Reading a nanobody interface on a four helix bundle, one mutation at a time

The site poses a mixed chemical problem. A groove between helices offers leucines and aromatic rings that want greasy partners, but lysines and arginines ring it, and a flexible N-terminal tail lies alongside. A binder has to fill the greasy part without burying charge, and still give the basic rim and the exposed backbone something polar to hold. The target is a four helix bundle protein from an Omnitrophica bacterium, and the binder is a nanobody. Everything below, shapes and binding effects alike, comes from computer modelling and is best read as reasonable guesswork, since nothing here was measured.

Target: MKVKDYKDLKIWQKGIEIADKIYTITDDFPKSELYGLTSQMRRAAVSVPSNIAEGFVRHYTKEYTQFLRLSLGSCAELETQLIISDKRKYVKNKKIEELIEDLNHEMRMLMSLVNSLSRDTSPESRGTNK

Starting nanobody, the first reference: EVQLQASGGGLVQAGGSLRLSCAASGSTLSLEYMAWYRQSPGKERELVAKSTPVGTDYADSVKGRFTISNDAAKNTVDLQMNSLKPEDTAVYYCNALDLSDDRSPGDDFDVWGQGTQVTVSS

Backbone model:
């Protein structure tokens, strides 16, 4: 598994899909939000796959895991922004529900991967969850 | 859905070698996380080795003796075990994450294989 292969990661591919959908949905936001919510959401969305790629090229499990946590944080930020967008009625259909579901799927994959990468050889750290 | 089948266990003398293999069926193994665990009698299951897109990590007790690798052509993750000690006696389990786009409610992405017994005699 080498540097050029982060494009093969499902978490990266899903992050790219989410970012593209965020650009589409924010195209319909009021122009008054161009440098507000629109800009902030696009930044958060791009950060998801960007942090995955950056962690991948660092070549160390601990650093990779930290960057995956940054991606997870960007997902949470983006979900918050989507909820605000819904309350403002900026999106008038069911598209936002699908996007939130896509985002939750990405977050579950990232969380599962972070948990697995964080497992160590200590008996105590292995025996506490499922 | 991915299913895992571990094989390659057996009885071996101390100092010997074994190669464990974990074959995936139902889908291609995810590149994001694959691991080998072991469980000795009366002890908790412990991580032995993990393979990720950025590298491999090993338990201190097996560093330099064990090597995890994957074979994309065979759709397997293998554990080469050299310089075996009686303390390595355990049931060995393989684990992977199935990060497919098909979701199930409440999904646990972890997939576990059946164990394979390794016994190292002195």
């Amino acid at each position: 598994m080498k540097v050029k292969d982060y494009k093969d990661l499902k978490i990266w591919q899903k992050g790219i899909e989410i970012a593209d959908k965020i650009y589409t949905i924010t195209d319909d936001f009021p122009k008054s939000e161009l440098y507000g919510l629109t800009s902030q959401m696009r930044r958060a969305a791009v950060s998801v796959p960007s942090n995955i790629a950056e962690g991948f090229v660092r070549h160390y499990t601990k650093e990779y895991t930290q960057f995956l946590r940054l991606s997870l944080g960007s997902c949470a930020e983006l979900e918050t922004q989507l909820i605000i967008s819904d309350k403002r009625k900026y999106v008038k259909n069911k598209k936002i529900e699908e996007l939130i579901e896509d985002l939750n799927h990405e977050m579950r994959m990232l969380m599962s991967l972070v948990n697995s990468l964080s497992r160590d050889t200590s008996p105590e750290s292995r025996g506490t969850n499922k | 859905e991915v299913q895992l089948q571990a094989s390659g266990g057996g009885l071996v003398q101390a100092g010997g070698s074994l190669r464990l293999s974990c074959a995936a069926s139902g889908s291609t193994l995810s590149l994001e996380y694959m691991a080998w665990y072991r469980q000795s009698p009366g002890k908790e299951r412990e991580l032995v080795a993990k393979s990720t897109p950025v590298g491999t990590d090993y338990a201190d007790s097996v560093k330099g003796r064990f090597t995890i690798s994957n074979d994309a052509a065979k759709n397997t993750v293998d554990l080469q075990m050299n310089s075996l000690k009686p303390e390595d006696t355990a049931v060995y389990y393989c684990n992977a994450l199935d990060l497919s786009d098909d979701r199930s409610p409440g999904d646990d992405f972890d997939v576990w294989g059946q164990g394979t017994q390794v016994t190292v005699s002195s």

Numbering simply counts along each chain, so it won't match the usual antibody schemes. Each mutant is built on the reference, meaning the best design so far, and is compared with it.

The first mutant is Y33N, in CDR1. It is a much poorer predicted binder than the reference. Y33 of the nanobody lies against target S116. N33 still touches S116, adds a hydrogen bond to it and reaches L117, so the contact list alone doesn't explain the drop. A likely factor is the loss of the large aromatic ring, which a small polar side chain can't replace beside leucines. The reference stays as it was.

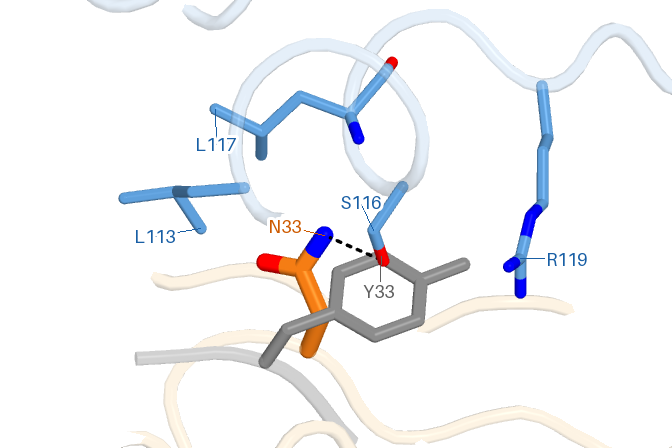
Y33N, with the old side chain in gray, the new one in orange and target residues L113, S116, L117 and R119 in blue. These views use one predicted model apiece and draw its polar contacts as dashes; only those that persist from model to model count as bonds in the text.

Next comes a double mutant, E32L in CDR1 with N95H at the start of CDR3. This too is a much poorer predicted binder. In the reference, E32 touches L9 and L113 of the target and hydrogen-bonds to the backbone of K10. L32 keeps only L9. At the other position, N95 makes slight contact with R119, and H95 adds little beyond a light touch on S116. The whole nanobody also shifts in the model, so the two mutations can't be separated. One plausible reason is that leucine has no polar group with which to replace the lost hydrogen bond. The reference is unchanged.

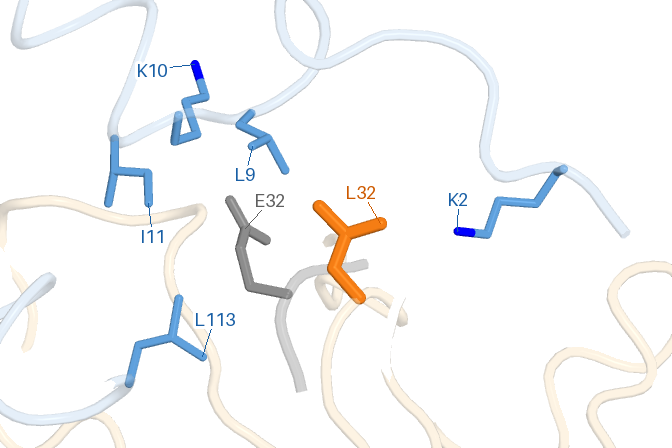
E32L, shown with target residues K2, L9, K10, I11 and L113.

The third mutant pairs P53L in CDR2 with D110K in CDR3, and it is a poorer predicted binder. P53 sits against target L9, F56 and Y64; L53 keeps the first two, swaps Y64 for V3, and stays well packed. At position 110 the change is starker: D110 forms a salt bridge with target R119, while K110 puts a second positive charge beside it. That repulsion probably contributes, though the pair was only tested together. The reference carries on as before.

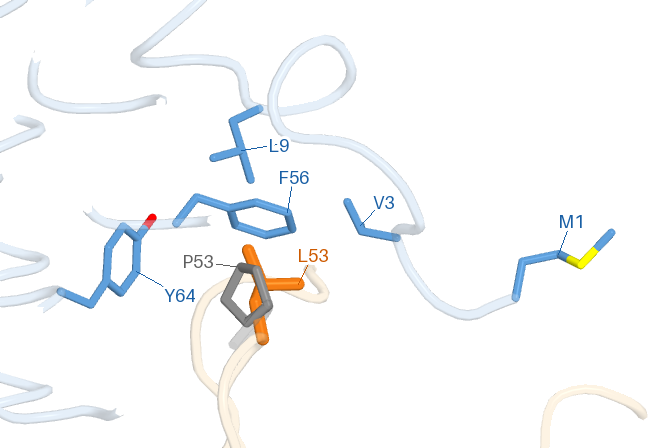
P53L, shown with target residues M1, V3, L9, F56 and Y64.

R103E, a charge reversal in CDR3, gives a predicted binder about as good as the reference. R103 has a mixed position, forming a salt bridge with the target's D102 while sitting near the like-charged K14. E103 settles on no lasting partner. Perhaps losing an attraction and a repulsion together roughly cancels out. With no gain to keep, R103 stays in the reference.

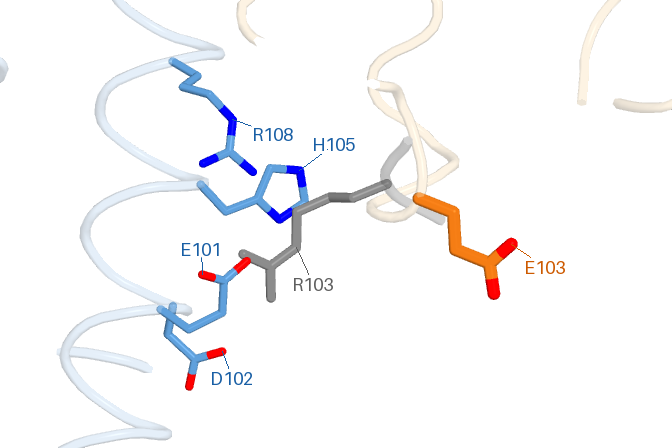
R103E, shown with target residues E101, D102, H105 and R108.

Y33 changes again in the mutant that combines Y33E with L99Q in CDR3. The result is a much poorer predicted binder. Y33 contacts S116, and L99 covers target K10 and M109. The model finds no placement for this mutant that it trusts, so there are no new contacts to read. Both mutations replace a largely nonpolar surface with a polar or charged one, which probably suits this greasy patch badly, but their shares can't be told apart. Neither is kept.

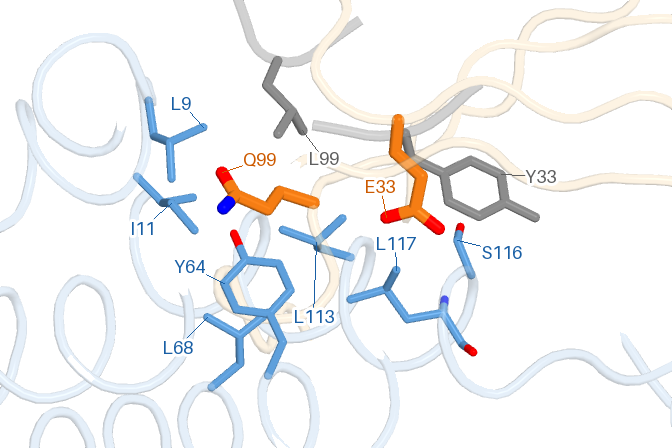
L99Q and Y33E, laid onto the earlier design's pose, with target residues L9, I11, Y64, L68, L113, S116 and L117.

V54E is a single mutation in CDR2, and it makes a much poorer predicted binder. V54 is surrounded by target F56, H59, T61 and Y64, a mostly aromatic setting. No reliable placement emerges for the glutamate version. The likely problem is that a negative charge would have to give up water to sit among those rings. V54 remains.

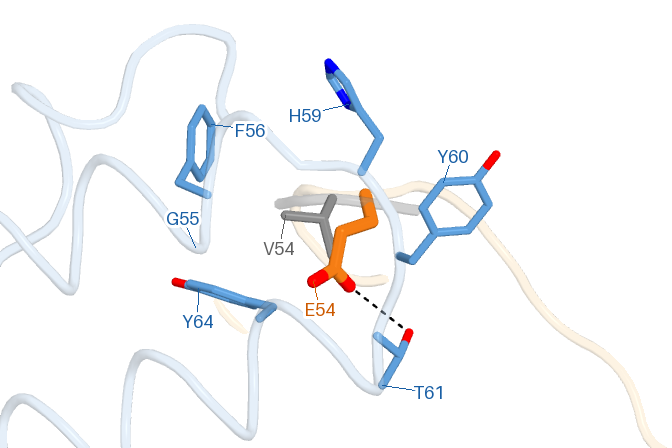
V54E, shown with target residues G55, F56, H59, Y60, T61 and Y64.

Three mutations come together in P53T, L99V and D110V, and the mutant is a much poorer predicted binder. The reference residues touch three separate areas: P53 meets L9, F56 and Y64, L99 meets K10 and M109, and D110 pairs with R119. Again the model can't place the mutant with confidence. Valine has no charge with which to answer R119 and is smaller than leucine at 99, so either change could cost something, but nothing here isolates one. All three are dropped.

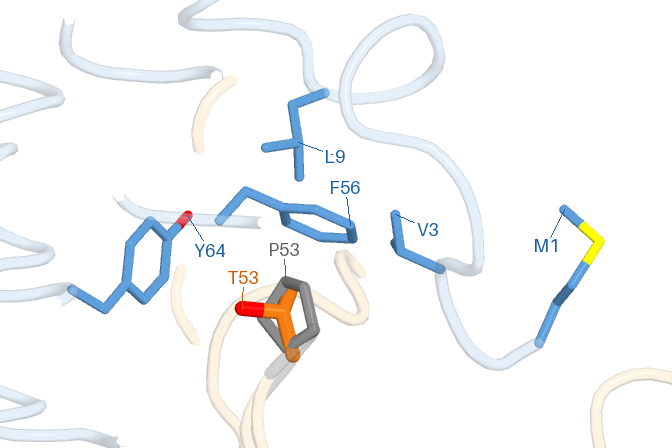
P53T, shown with target residues M1, V3, L9, F56 and Y64.

Another triple mutant carries Y33S, K50Y and A59G, the last two in CDR2. It is a poorer predicted binder. S33 keeps a hydrogen bond to S116 but has no ring. K50 hydrogen-bonds to the backbone of target L117 and R119, whereas Y50 only brushes T61 and L117. A59 has a light contact with T121 that G59 loses. The missing lysine hydrogen bonds are a reasonable suspect, with the lost tyrosine ring another. The reference keeps its original residues.

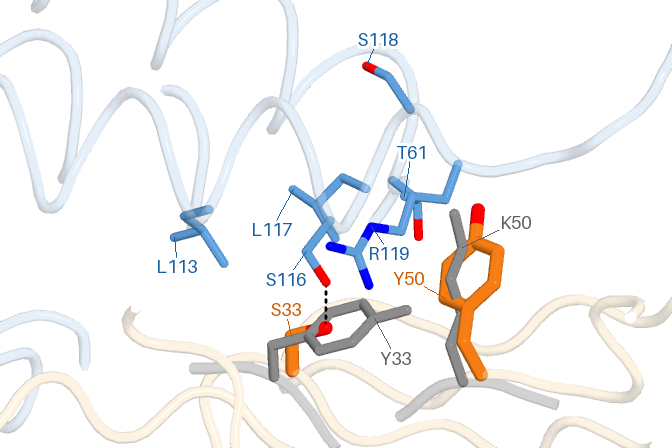
K50Y and Y33S, shown with target residues T61, L113, S116, L117, S118 and R119.

The mutant with E32D, P53Q and D110L is a poorer predicted binder as well. D32 has the same charge as E32 but a shorter side chain, and it manages only light contact with L9 and L113, without the hydrogen bond to the K10 backbone. Q53 still covers L9 and F56 but loses Y64. L110 grazes S116 and R119 where D110 had a salt bridge. The shorter acid and the missing charge may both matter, in proportions this mutant can't reveal. The reference holds.

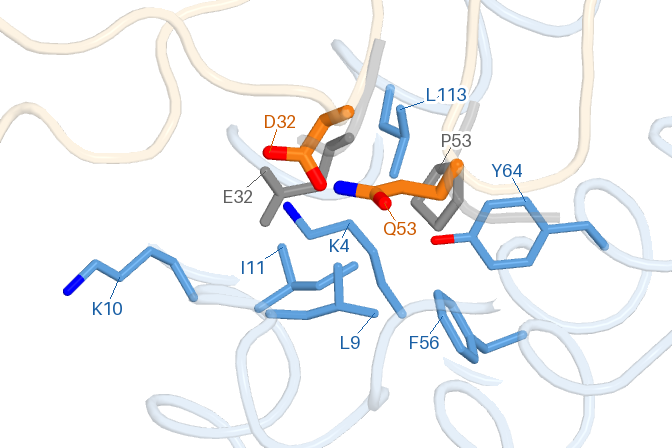
P53Q and E32D, shown with target residues K4, L9, K10, I11, F56, Y64 and L113.

L31I in CDR1 and L99F in CDR3 are tested together, and this mutant is a better predicted binder. At position 31, a leucine resting on target M1 becomes an isoleucine that only skims V3. At 99, the leucine covers K10 and M109, while F99 covers both and reaches I11. The larger aromatic surface at 99 is the more visible gain, though the pair was never split. R103 also loses its contacts with D102 and K14, apparently without much harm. Both mutations are carried forward, and this mutant becomes the reference.

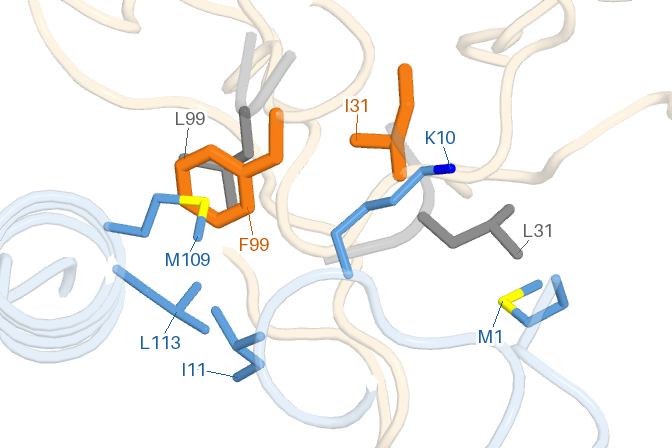
L99F and L31I, shown with target residues M1, K10, I11, M109 and L113.

On that new reference come L29S and S30T in CDR1, plus G55R in CDR2. The mutant is a better predicted binder. Neither L29 nor S30 had a lasting contact, and S29 and T30 make only faint ones with K10 and D8. G55 had none either, but R55 lies against target H59 and Y60. Elsewhere, Y33 now also meets L113 and the nanobody's D101 forms a salt bridge with K10, while V54 lets go of T61 and Y64. Arginine's long side chain beside two aromatic residues is the likeliest source of the gain, with the other two mutations not ruled out. All three stay, and the reference moves up again.

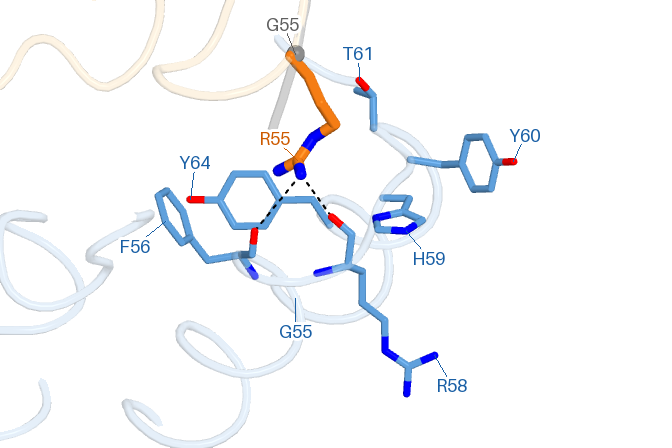
G55R, shown with target residues G55, F56, R58, H59, Y60, T61 and Y64.

E32Y returns to CDR1 as a single mutation, and it makes a much poorer predicted binder. E32 touches L9 and hydrogen-bonds to the backbone of K10. The tyrosine version gets no trustworthy placement. Tyrosine is bulkier and has no negative charge to set near a lysine, which may be why it fits poorly. E32 is retained.

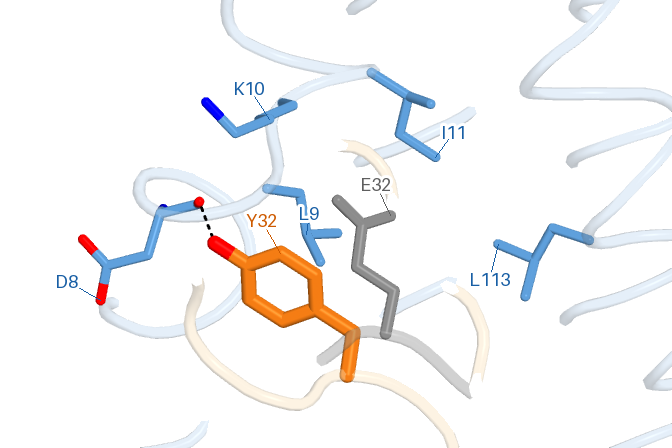
E32Y, shown with target residues D8, L9, K10, I11 and L113.

T52N in CDR2 is combined with L97M and F109E in CDR3, giving a much poorer predicted binder. In the reference, T52 rests on Y64, L97 on S112 and L113, and F109 on R108 and M109. The model reaches no dependable arrangement for the mutant. F109E looks the most drastic on paper, since it trades an aromatic ring for a charge, but the three were only tried together. None is adopted.

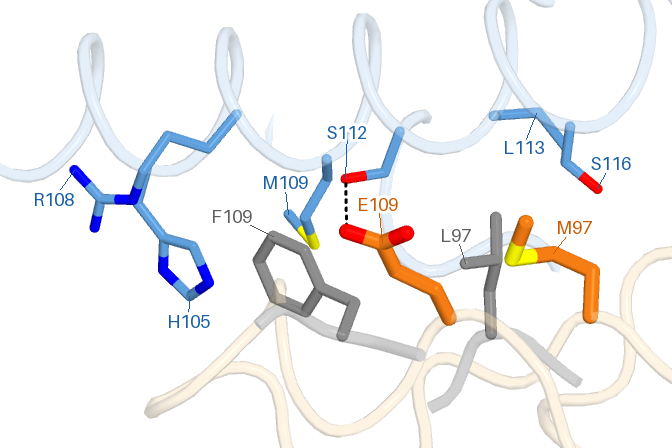
L97M and F109E, shown with target residues H105, R108, M109, S112, L113 and S116.

P53A, alone this time, is a better predicted binder. P53 rests on F56 in the current reference; A53 instead meets M1 and V3 in the target's N-terminal tail. Other nanobody residues join in: M34 touches M1, N70 hydrogen-bonds to the M1 backbone, and R55 reaches Y64. L97 gives up S112. A plausible reading is that the smaller side chain leaves room for the tail to come closer. Because this is a single mutation, the gain belongs to it, and P53A enters the reference.

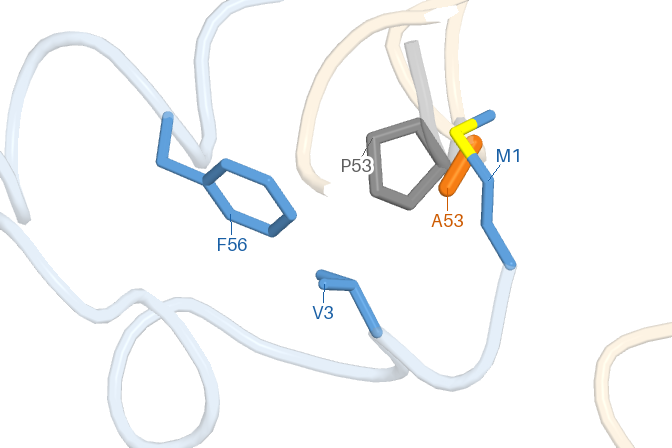
P53A, shown with target residues M1, V3 and F56.

The next mutant carries Y33P, A53L and V54Y, and it is a much poorer predicted binder. Y33 was touching L113, S116 and L117, but P33 only grazes the first two. L53 leaves M1 and V3 for F56, and Y54 makes light contact with F56, R58 and H59. The nanobody shifts, and E32 loses both L9 and its hydrogen bond to K10. Losing the ring at 33 and adding bulk at 53 and 54 may all contribute, with no way to rank them. The reference stands.

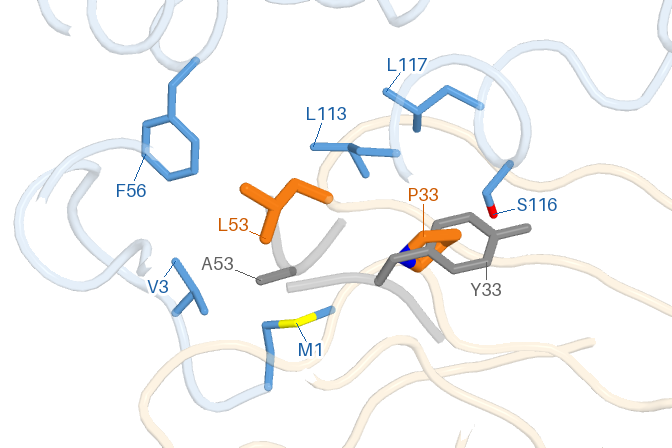
Y33P and A53L, shown with target residues M1, V3, F56, L113, S116 and L117.

That leaves the P53A mutant as the overall best. It differs from the start by L29S, S30T, L31I, P53A, G55R and L99F, and it is a much better predicted binder than the starting nanobody.

Final nanobody: EVQLQASGGGLVQAGGSLRLSCAASGSTSTIEYMAWYRQSPGKERELVAKSTAVRTDYADSVKGRFTISNDAAKNTVDLQMNSLKPEDTAVYYCNALDFSDDRSPGDDFDVWGQGTQVTVSS

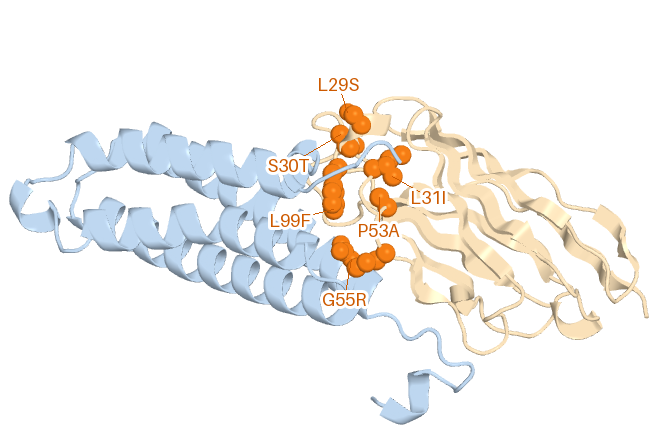
The whole final complex, with the target in pale blue, the nanobody in pale orange, and the side chains that differ from the start as orange spheres.

So what does this target want from a binder, as far as the predictions go? They favor a large aromatic residue at 33, against L113, S116 and L117. Asparagine alone is much poorer there, and serine, glutamate and proline all appear in losing combinations. Position 99 seems to want a big nonpolar side chain over K10, I11 and M109: phenylalanine came with a gain, valine and glutamine with losses, always alongside other mutations. F109 probably belongs to the same greasy surface.

At 32 the predictions favor glutamate, long enough to touch L9 and hydrogen-bond to the backbone of K10 and I11. Tyrosine alone fails, and leucine and aspartate fail in company. K50 appears useful for its hydrogen bonds to the backbone of L117 and R119, though its one replacement was not tested alone.

In CDR2, small is favored at 53, where alanine meets M1 and V3. Leucine and glutamine appear only in poorer mutants, and so does threonine, which is itself fairly small, so size may not be the whole story. Position 54 favors a compact nonpolar residue such as valine near F56, and clearly not glutamate. At 55 a long, positively charged arginine looks helpful among F56, H59, Y60 and Y64.

The things to avoid are charge placed among the aromatic residues and the loss of the ring at 33. Extra positive charge near R119 is also a poor bet: every replacement of D110 sat in a losing mutant, but always with other mutations, and its salt bridge isn't among the final design's contacts. Position 103 looks tolerant, and is a sensible place to vary if something else needs adjusting.